The target was a phage tail assembly protein.

Target sequence: MSQTQSDTFKLSYPFTTAAGTRVEQVELKRLTVKDLKQVRKISKDPADWDEPLIARSTGILPEDLDNMDLTDYMELQKRFQQVTGLGKSDENADAGAGAAGEVV

Starting nanobody (VHH), numbered sequentially along the chain: QVQLQESGGGLVQAGGSLRLSCAASGNLSRILFEGWYRQAPGKERELVAGIVLGVLTLYADSVKGRFTISRDNAKNTVYLQMNSLKPEDTAVYYCAVLRFSSSSGRLFKAYWGQGTQVTVSS

The two are predicted to dock like this:
């Protein structure tokens, strides 16, 4: 049994890949610099890297990700940020409220 | 929110040089990419150069060896040194930052400067 730094996410709406594999849950893995270099080979424009990055973390082909329920895909994006540390949420950064001095 | 202020554009003879600057302010956490895109009349906007996660540089093939991207961390400013300029480099150059977003349907949110014109005459 291999050990990984990963997270497992059960889909609300399981689906079947083009190869015929049933996907009922998704395991997300942390990414390495090698993964970023592979994504760069797919597209040289970082604005288009969101799906390729998700594909590298999940092992699910981009065309199969296109068949995922949108609600599940949005949850997958949130979990991707948590697992990889890329874009970890800072809920306080956008709220305009600080830990000190809210009375102002 | 990210605010971007470009400077350094202008008119230059072919073979000349320009340095573009992009000063960033606001919420600068969780940045995937910071750099430059350009758009010539009648063409789609294209990547020119940038820095991913502070560690990986990107260059369009057409500018490799002529343009150099760099960053001053203390000033939160990205520079594009453009040497050996060609008429084909004529475009509006846009500073761009891609920031991870937790509140949208997209993994990233893009922030753009107003653009600065670079014109290379023959």
């Amino acid at each position: 049994m291999s050990q990984t730094q990963s997270d497992t996410f059960k889909l609300s709406y399981p689906f079947t890949t083009a190869a015929g594999t049933r996907v009922e849950q998704v395991e997300l893995k942390r990414l390495t610099v090698k993964d970023l270099k592979q994504v760069r080979k797919i597209s040289k424009d970082p604005a288009d890297w969101d799906e390729p990055l998700i594909a590298r973390s999940t092992g699910i082909l981009p065309e199969d990700l296109d068949n995922m329920d949108l609600t599940d895909y949005m949850e997958l994006q949130k979990r991707f940020q948590q697992v990889t540390g890329l874009g970890k949420s800072d809920e306080n950064a956008d709220a305009g409220a600080g830990a000190a001095g809210e009375v102002v | 929110q990210v605010q971007l202020q470009e400077s350094g554009g202008g008119l230059v003879q072919a073979g000349g040089s320009l340095r573009l600057s992009c000063a960033a302010s606001g919420n600068l956490s969780r940045i995937l990419f910071e750099g430059w895109y350009r758009q010539a009349p009648g063409k789609e906007r294209e990547l020119v150069a940038g820095i991913v996660l502070g560690v990986l540089t990107l260059y369009a093939d057409s500018v490799k060896g002529r343009f150099t991207i760099s960053r001053d961390n203390a000033k939160n400013t990205v520079y594009l040194q453009m040497n050996s300029l060609k008429p084909e480099d004529t475009a509006v150059y846009y500073c761009a930052v891609l920031r991870f977003s937790s509140s949208s349907g997209r993994l990233f949110k893009a922030y753009w400067g107003q653009g600065t014109q670079v014109t290379v005459s023959s």

None of these binders was made or assayed, and all structures and binding effects are predictions.

## Step 1: L32F

The CDR1 mutation L32F was predicted to boost binding. Leucine had only grazed target P46, whereas phenylalanine lay against target W49 and L53 in a shifted pose. The larger aromatic side chain probably reached a hydrophobic patch that leucine had left uncovered. This variant became the best design so far.

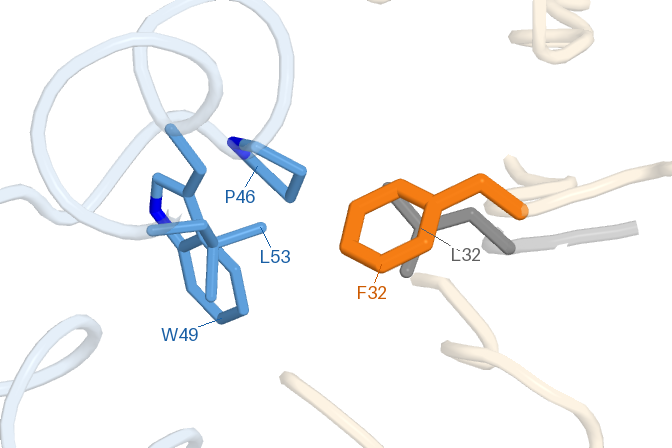
L32F with target P46, W49 and L53, showing the old side chain in gray, the new one in orange and target residues in blue. Throughout, dashed lines are the polar contacts of just the one model drawn; the text goes by what most predictions agree on, which may be fewer bonds.

## Step 2: S29A, L58I, S103N, R106N

Together, S29A, L58I, S103N and R106N left computed binding about the same and were not kept. In CDR2, I58 met target R40, P46 and W49 just as leucine had, consistent with an exchange between similar hydrophobic residues. Binder positions 29 and 106 still only brushed target D90 and Q77, respectively, and position 103 had no lasting contact in either form.

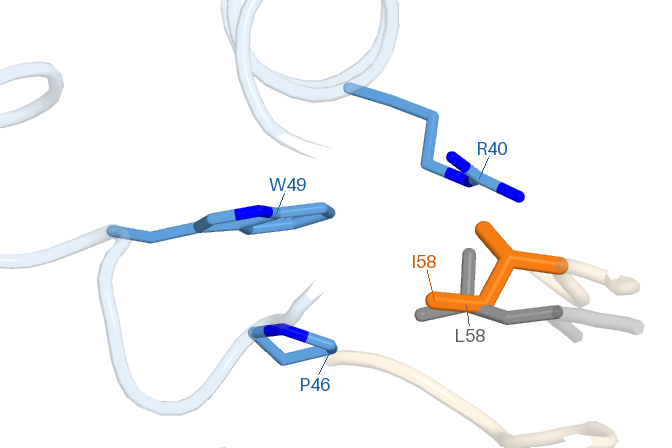
L58I with target R40, P46 and W49.

## Step 3: F100T

Computed binding went up with F100T in CDR3. Phenylalanine had rested against target Q81 and L86. Threonine stayed against L86 and added a hydrogen bond to its backbone, suggesting that a small hydroxyl-bearing residue suited this target loop better than a bulky ring. The pose also changed, and binder T57 gained a backbone hydrogen bond to target R40, so part of the benefit may have arisen elsewhere. F100T was carried forward with L32F.

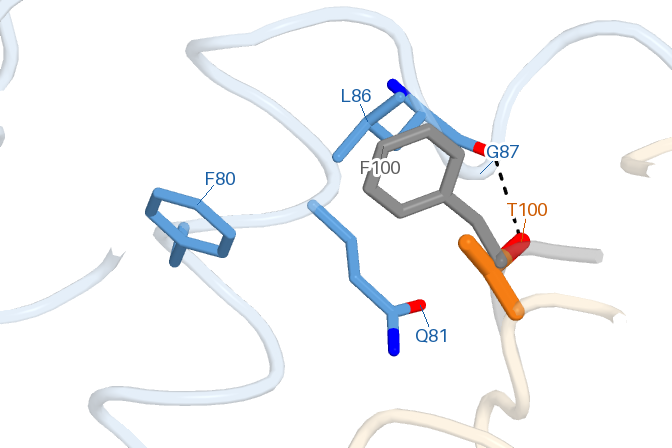
F100T with target F80, Q81, L86 and G87.

## Step 4: R30Y, F32L, L53Y, R106N

The combination of R30Y, F32L, L53Y and R106N was expected to reduce affinity sharply and was discarded. In the best design so far, binder R30 contacted target G87, binder F32 covered target W49 and L53, and binder L53 met target L86, while binder R106 made only glancing contacts. The variant could not be placed reliably, so its contacts were unknown. Undoing the aromatic gain of step 1 plausibly contributed, but no single mutation could be blamed.

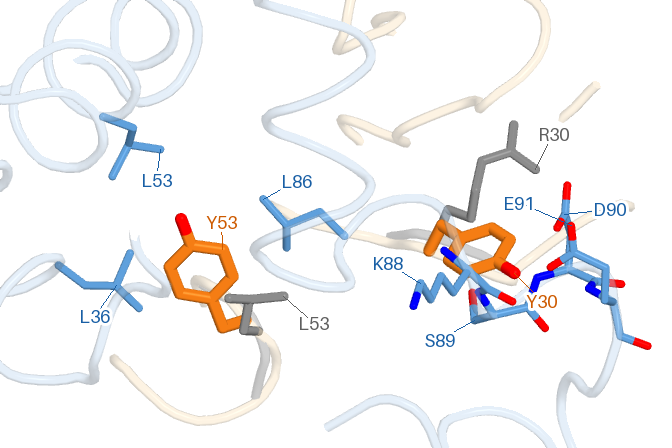
R30Y and L53Y laid onto the earlier design's pose, with target L36, L53, L86 and K88 to E91.

## Step 5: S102R

S102R made no clear difference to predicted affinity and was not retained. The pose moved, and this CDR3 residue exchanged a faint contact with target Q81 for faint ones with S89 and D90. Arginine can pair with aspartate, but no salt bridge appeared here.

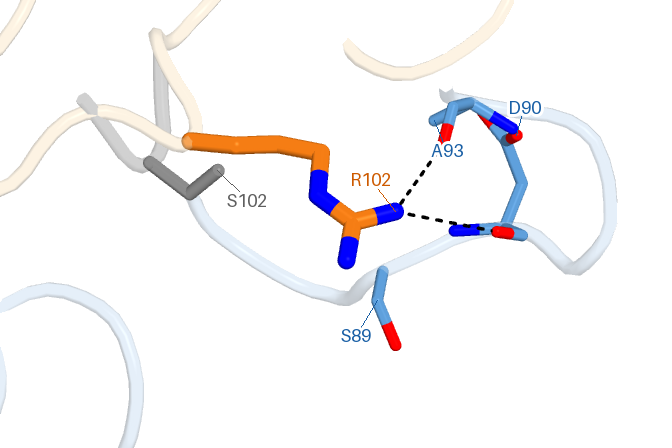
S102R with target S89, D90 and A93, the old binder laid onto the new pose.

## Step 6: F108Y

F108Y was predicted to diminish binding greatly. In CDR3, phenylalanine had sat against target W49 and D50, but tyrosine kept only the D50 contact as the binder shifted. The two side chains differ by just a hydroxyl group, which may have been too large or too polar to accommodate near the tryptophan. F108 was kept.

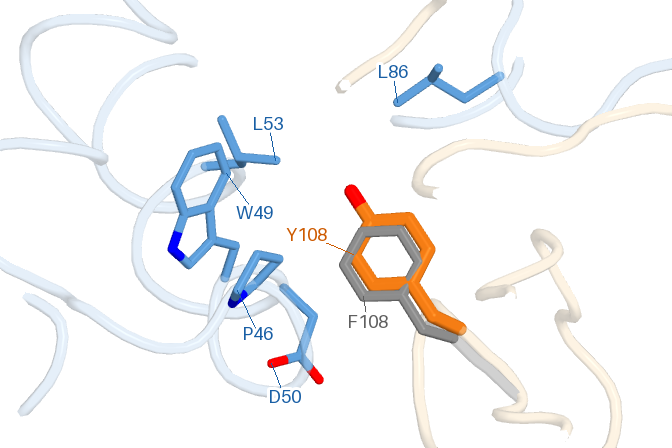
F108Y with target P46, W49, D50, L53 and L86, the old binder laid onto the new pose.

## Step 7: G54L, V55I, L98F, S104R

Computed binding fell steeply with G54L, V55I, L98F and S104R, and the set was dropped. Binder position 54 remained without a stable contact, I55 engaged target V33 more fully than valine had, F98 preserved the contacts with target P46 and A47, and position 104 still only skimmed target M74. The pose shifted, but these contacts did not explain the loss.

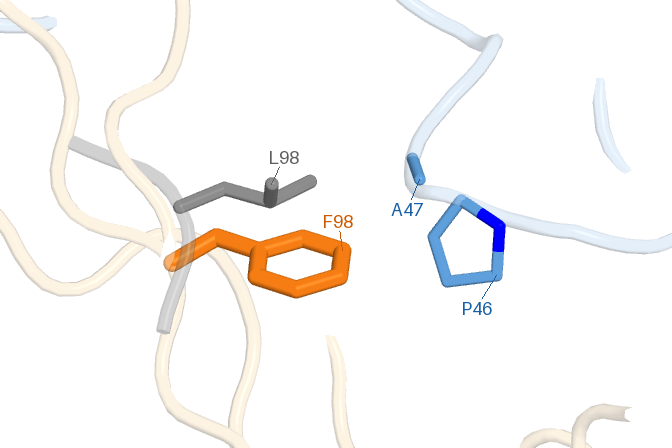
L98F with target P46 and A47.

## Step 8: L28E, S29G, L56I, L98Y

Introducing L28E, S29G, L56I and L98Y was expected to hurt binding badly, so none was adopted. Binder L28 and S29 had made little or no contact, whereas L56 had lain along the target helix at L36, K37 and R40, and L98 against target P46 and A47. No dependable arrangement emerged for the variant. As in step 7, an aromatic residue at position 98 accompanied a large loss, although neither step isolated it.

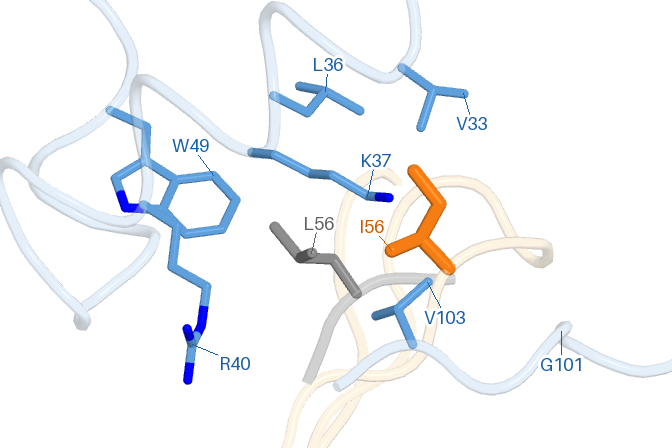
L56I with target V33, L36, K37, R40, W49, G101 and V103.

## Step 9: G54N

Predicted binding was essentially unchanged by G54N. Neither glycine nor asparagine at this CDR2 position held a contact with the target, so the added amide apparently had nothing to engage. Glycine stayed.

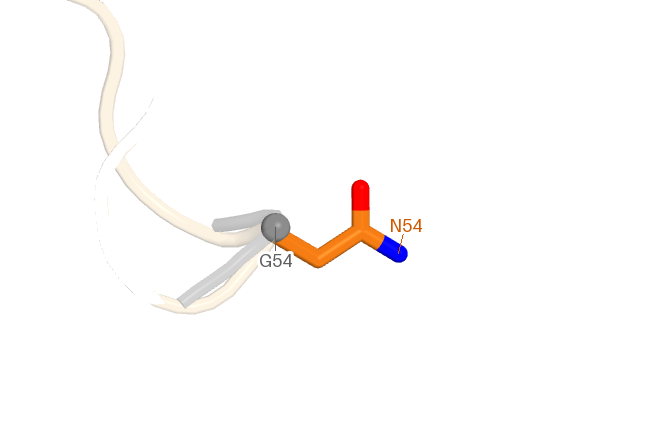
G54N, the old binder laid onto the new pose, with no target residue near enough to draw.

## Step 10: L28S

L28S was expected neither to help nor to hurt, and it was set aside. This CDR1 position had no persistent target contact before or after, which probably explains why a small polar residue could stand in for a hydrophobic one.

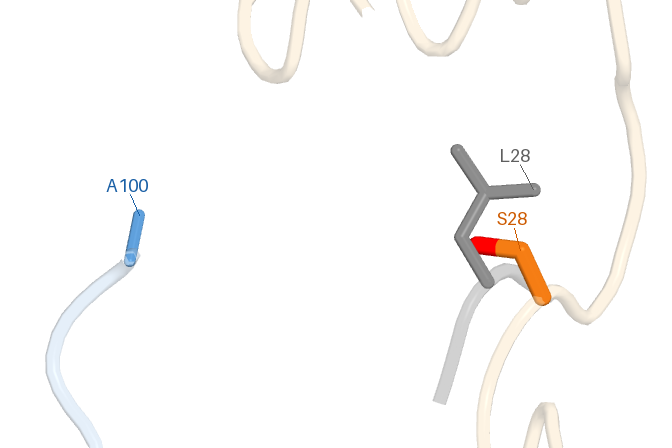
L28S with target A100.

## Step 11: L53Y

On its own, the CDR2 mutation L53Y was expected to reduce affinity. Tyrosine retained leucine's contact with target L86 and added a hydrogen bond to the backbone of target T84. In the altered pose, binder N27 and S29 also formed hydrogen bonds to target D90. The contacts therefore did not account for the decline, though the larger ring may have forced a poorer overall fit. Binder L53 was retained.

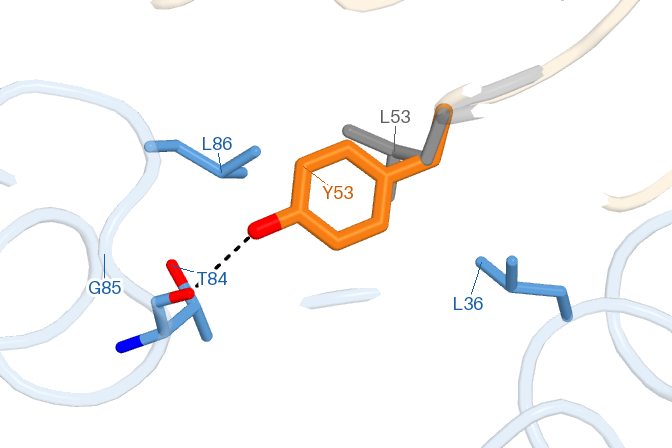
L53Y with target L36, T84, G85 and L86, the old binder laid onto the new pose.

## Step 12: L107A

With L107A in CDR3, computed binding went down. Leucine had pressed against target D50, F80 and Q81. Alanine reached only Q81, to which it also made a backbone hydrogen bond, and the shifted pose brought a hydrogen bond from binder N27 to target D94. These polar additions apparently failed to replace the packing of the longer side chain, and the mutation was rejected.

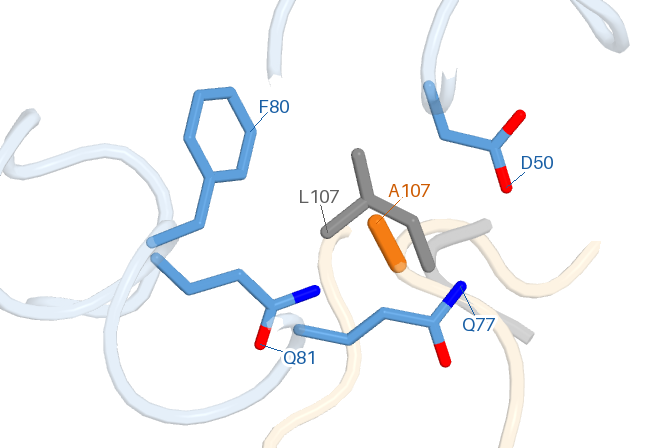
L107A with target D50, Q77, F80 and Q81.

## Step 13: S102P

Computed binding held roughly level with S102P, which was not carried forward. Serine had lightly touched target Q81, and proline made similarly slight contact with K78 and Q81. Taken with step 5, this suggested that position 102 contributed little and tolerated very different side chains.

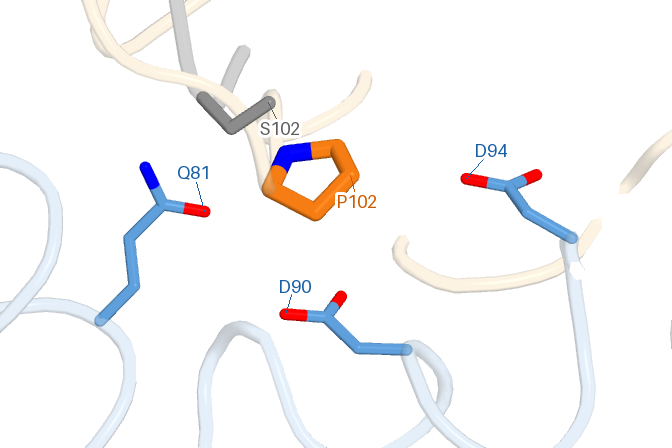
S102P with target Q81, D90 and D94.

## Step 14: L56W, T100I, S104Q, F108H

L56W, T100I, S104Q and F108H were jointly predicted to diminish binding severely and were discarded. The modelled complex was too uncertain to assign new contacts. Binder S104 had been marginal, but the other mutations placed a bulky ring where L56 met target L36, K37 and R40, removed the hydroxyl from a residue hydrogen bonded to target L86, and made the ring beside target W49 and D50 more polar. Any of these could have contributed.

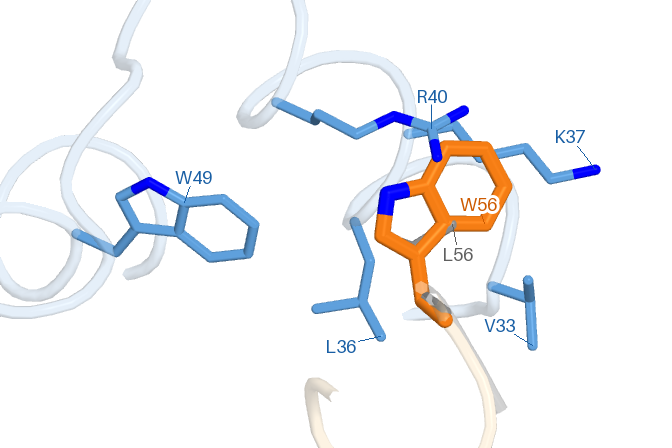
L56W laid onto the earlier design's pose, with target V33, L36, K37, R40 and W49.

## Step 15: R30V, S101T, G105L, A110P

The combination of R30V, S101T, G105L and A110P was expected to enhance affinity. V30 preserved the contact with target G87, T101 preserved the backbone hydrogen bond to target Q81, and P110, like alanine, had no stable contact. L105 kept glycine's backbone hydrogen bond to target Q77 and added a hydrophobic side chain against target Y73.

Elsewhere, binder T100 gained contact with target G87, and binder R106 formed a hydrogen bond to the backbone of target A47 and a salt bridge with target D48. Extra packing and a better positioned CDR3 could explain the gain, but the mutations were not tried separately. All four entered the best design so far.

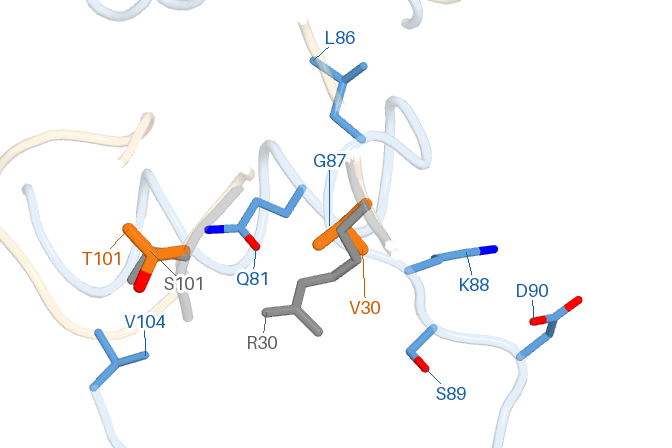
R30V and S101T with target Q81, L86 to D90 and V104.

## Step 16: S29E

S29E had little effect on predicted affinity and was not kept. This CDR1 residue traded a glancing contact with target S89 for equally slight ones with target A99 and A100, and its new charge formed no salt bridge.

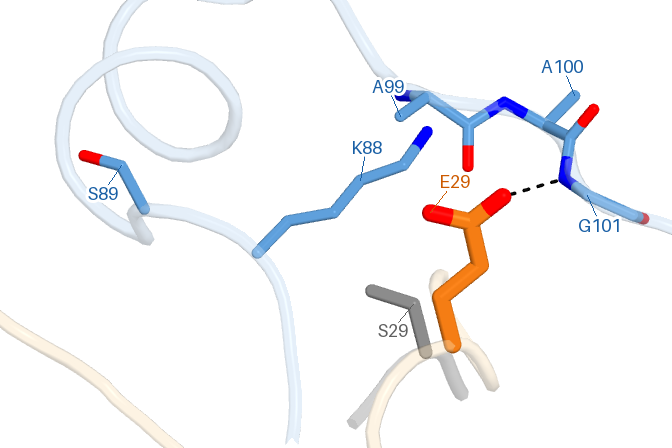
S29E with target K88, S89, A99, A100 and G101.

## The resulting design

The best design overall came from step 15 and carried R30V, L32F, F100T, S101T, G105L and A110P. Its predicted binding was far better than that of the starting nanobody, and its interface was modelled with moderate confidence.

Final sequence: QVQLQESGGGLVQAGGSLRLSCAASGNLSVIFFEGWYRQAPGKERELVAGIVLGVLTLYADSVKGRFTISRDNAKNTVYLQMNSLKPEDTAVYYCAVLRTTSSSLRLFKPYWGQGTQVTVSS

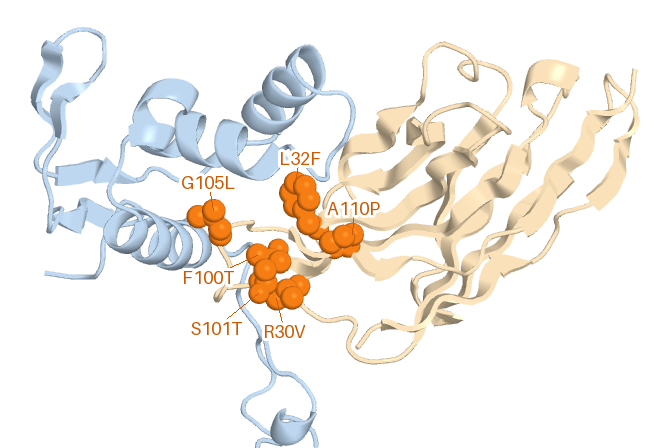
The whole final complex, with the target in pale blue, the binder in pale orange and side chains that differ from the start as orange spheres.

## What the predictions favored

The predictions favored hydrophobic coverage of target W49 and its surroundings. Single mutations supported phenylalanine at binder position 32, against target W49 and L53, and at 108, against target W49 and D50. They also favored leucine at binder position 53, beside target L36 and L86, and at 107, where it reached target D50, F80 and Q81. Aliphatic binder residues V52, L56, L58 and L98 extended this surface, while binder F33 and L47 met target P46 and binder Y37 hydrogen bonded to target D45, although none of these was varied alone.

Around this core, threonine was preferred to phenylalanine at binder position 100, where it hydrogen bonded to the backbone of target L86. Backbone hydrogen bonds linked binder T57 to target R40, and CDR3 to target D50, Q77 and Q81. A hydrophobic L105 against target Y73 and a positive R106 paired with target D48 and D50 suited their surroundings, but their individual value was not established. Binder positions 28, 29, 54 and 102 accepted the single mutations tried without predicted benefit.

The predictions argued against tyrosine at binder positions 53 and 108, against trimming L107 to alanine and, less certainly, against replacing L56 or placing an aromatic residue at 98. They favored keeping the hydrophobic core fitted closely, since extra hydrogen bonds in a shifted pose did not by themselves ensure better computed binding.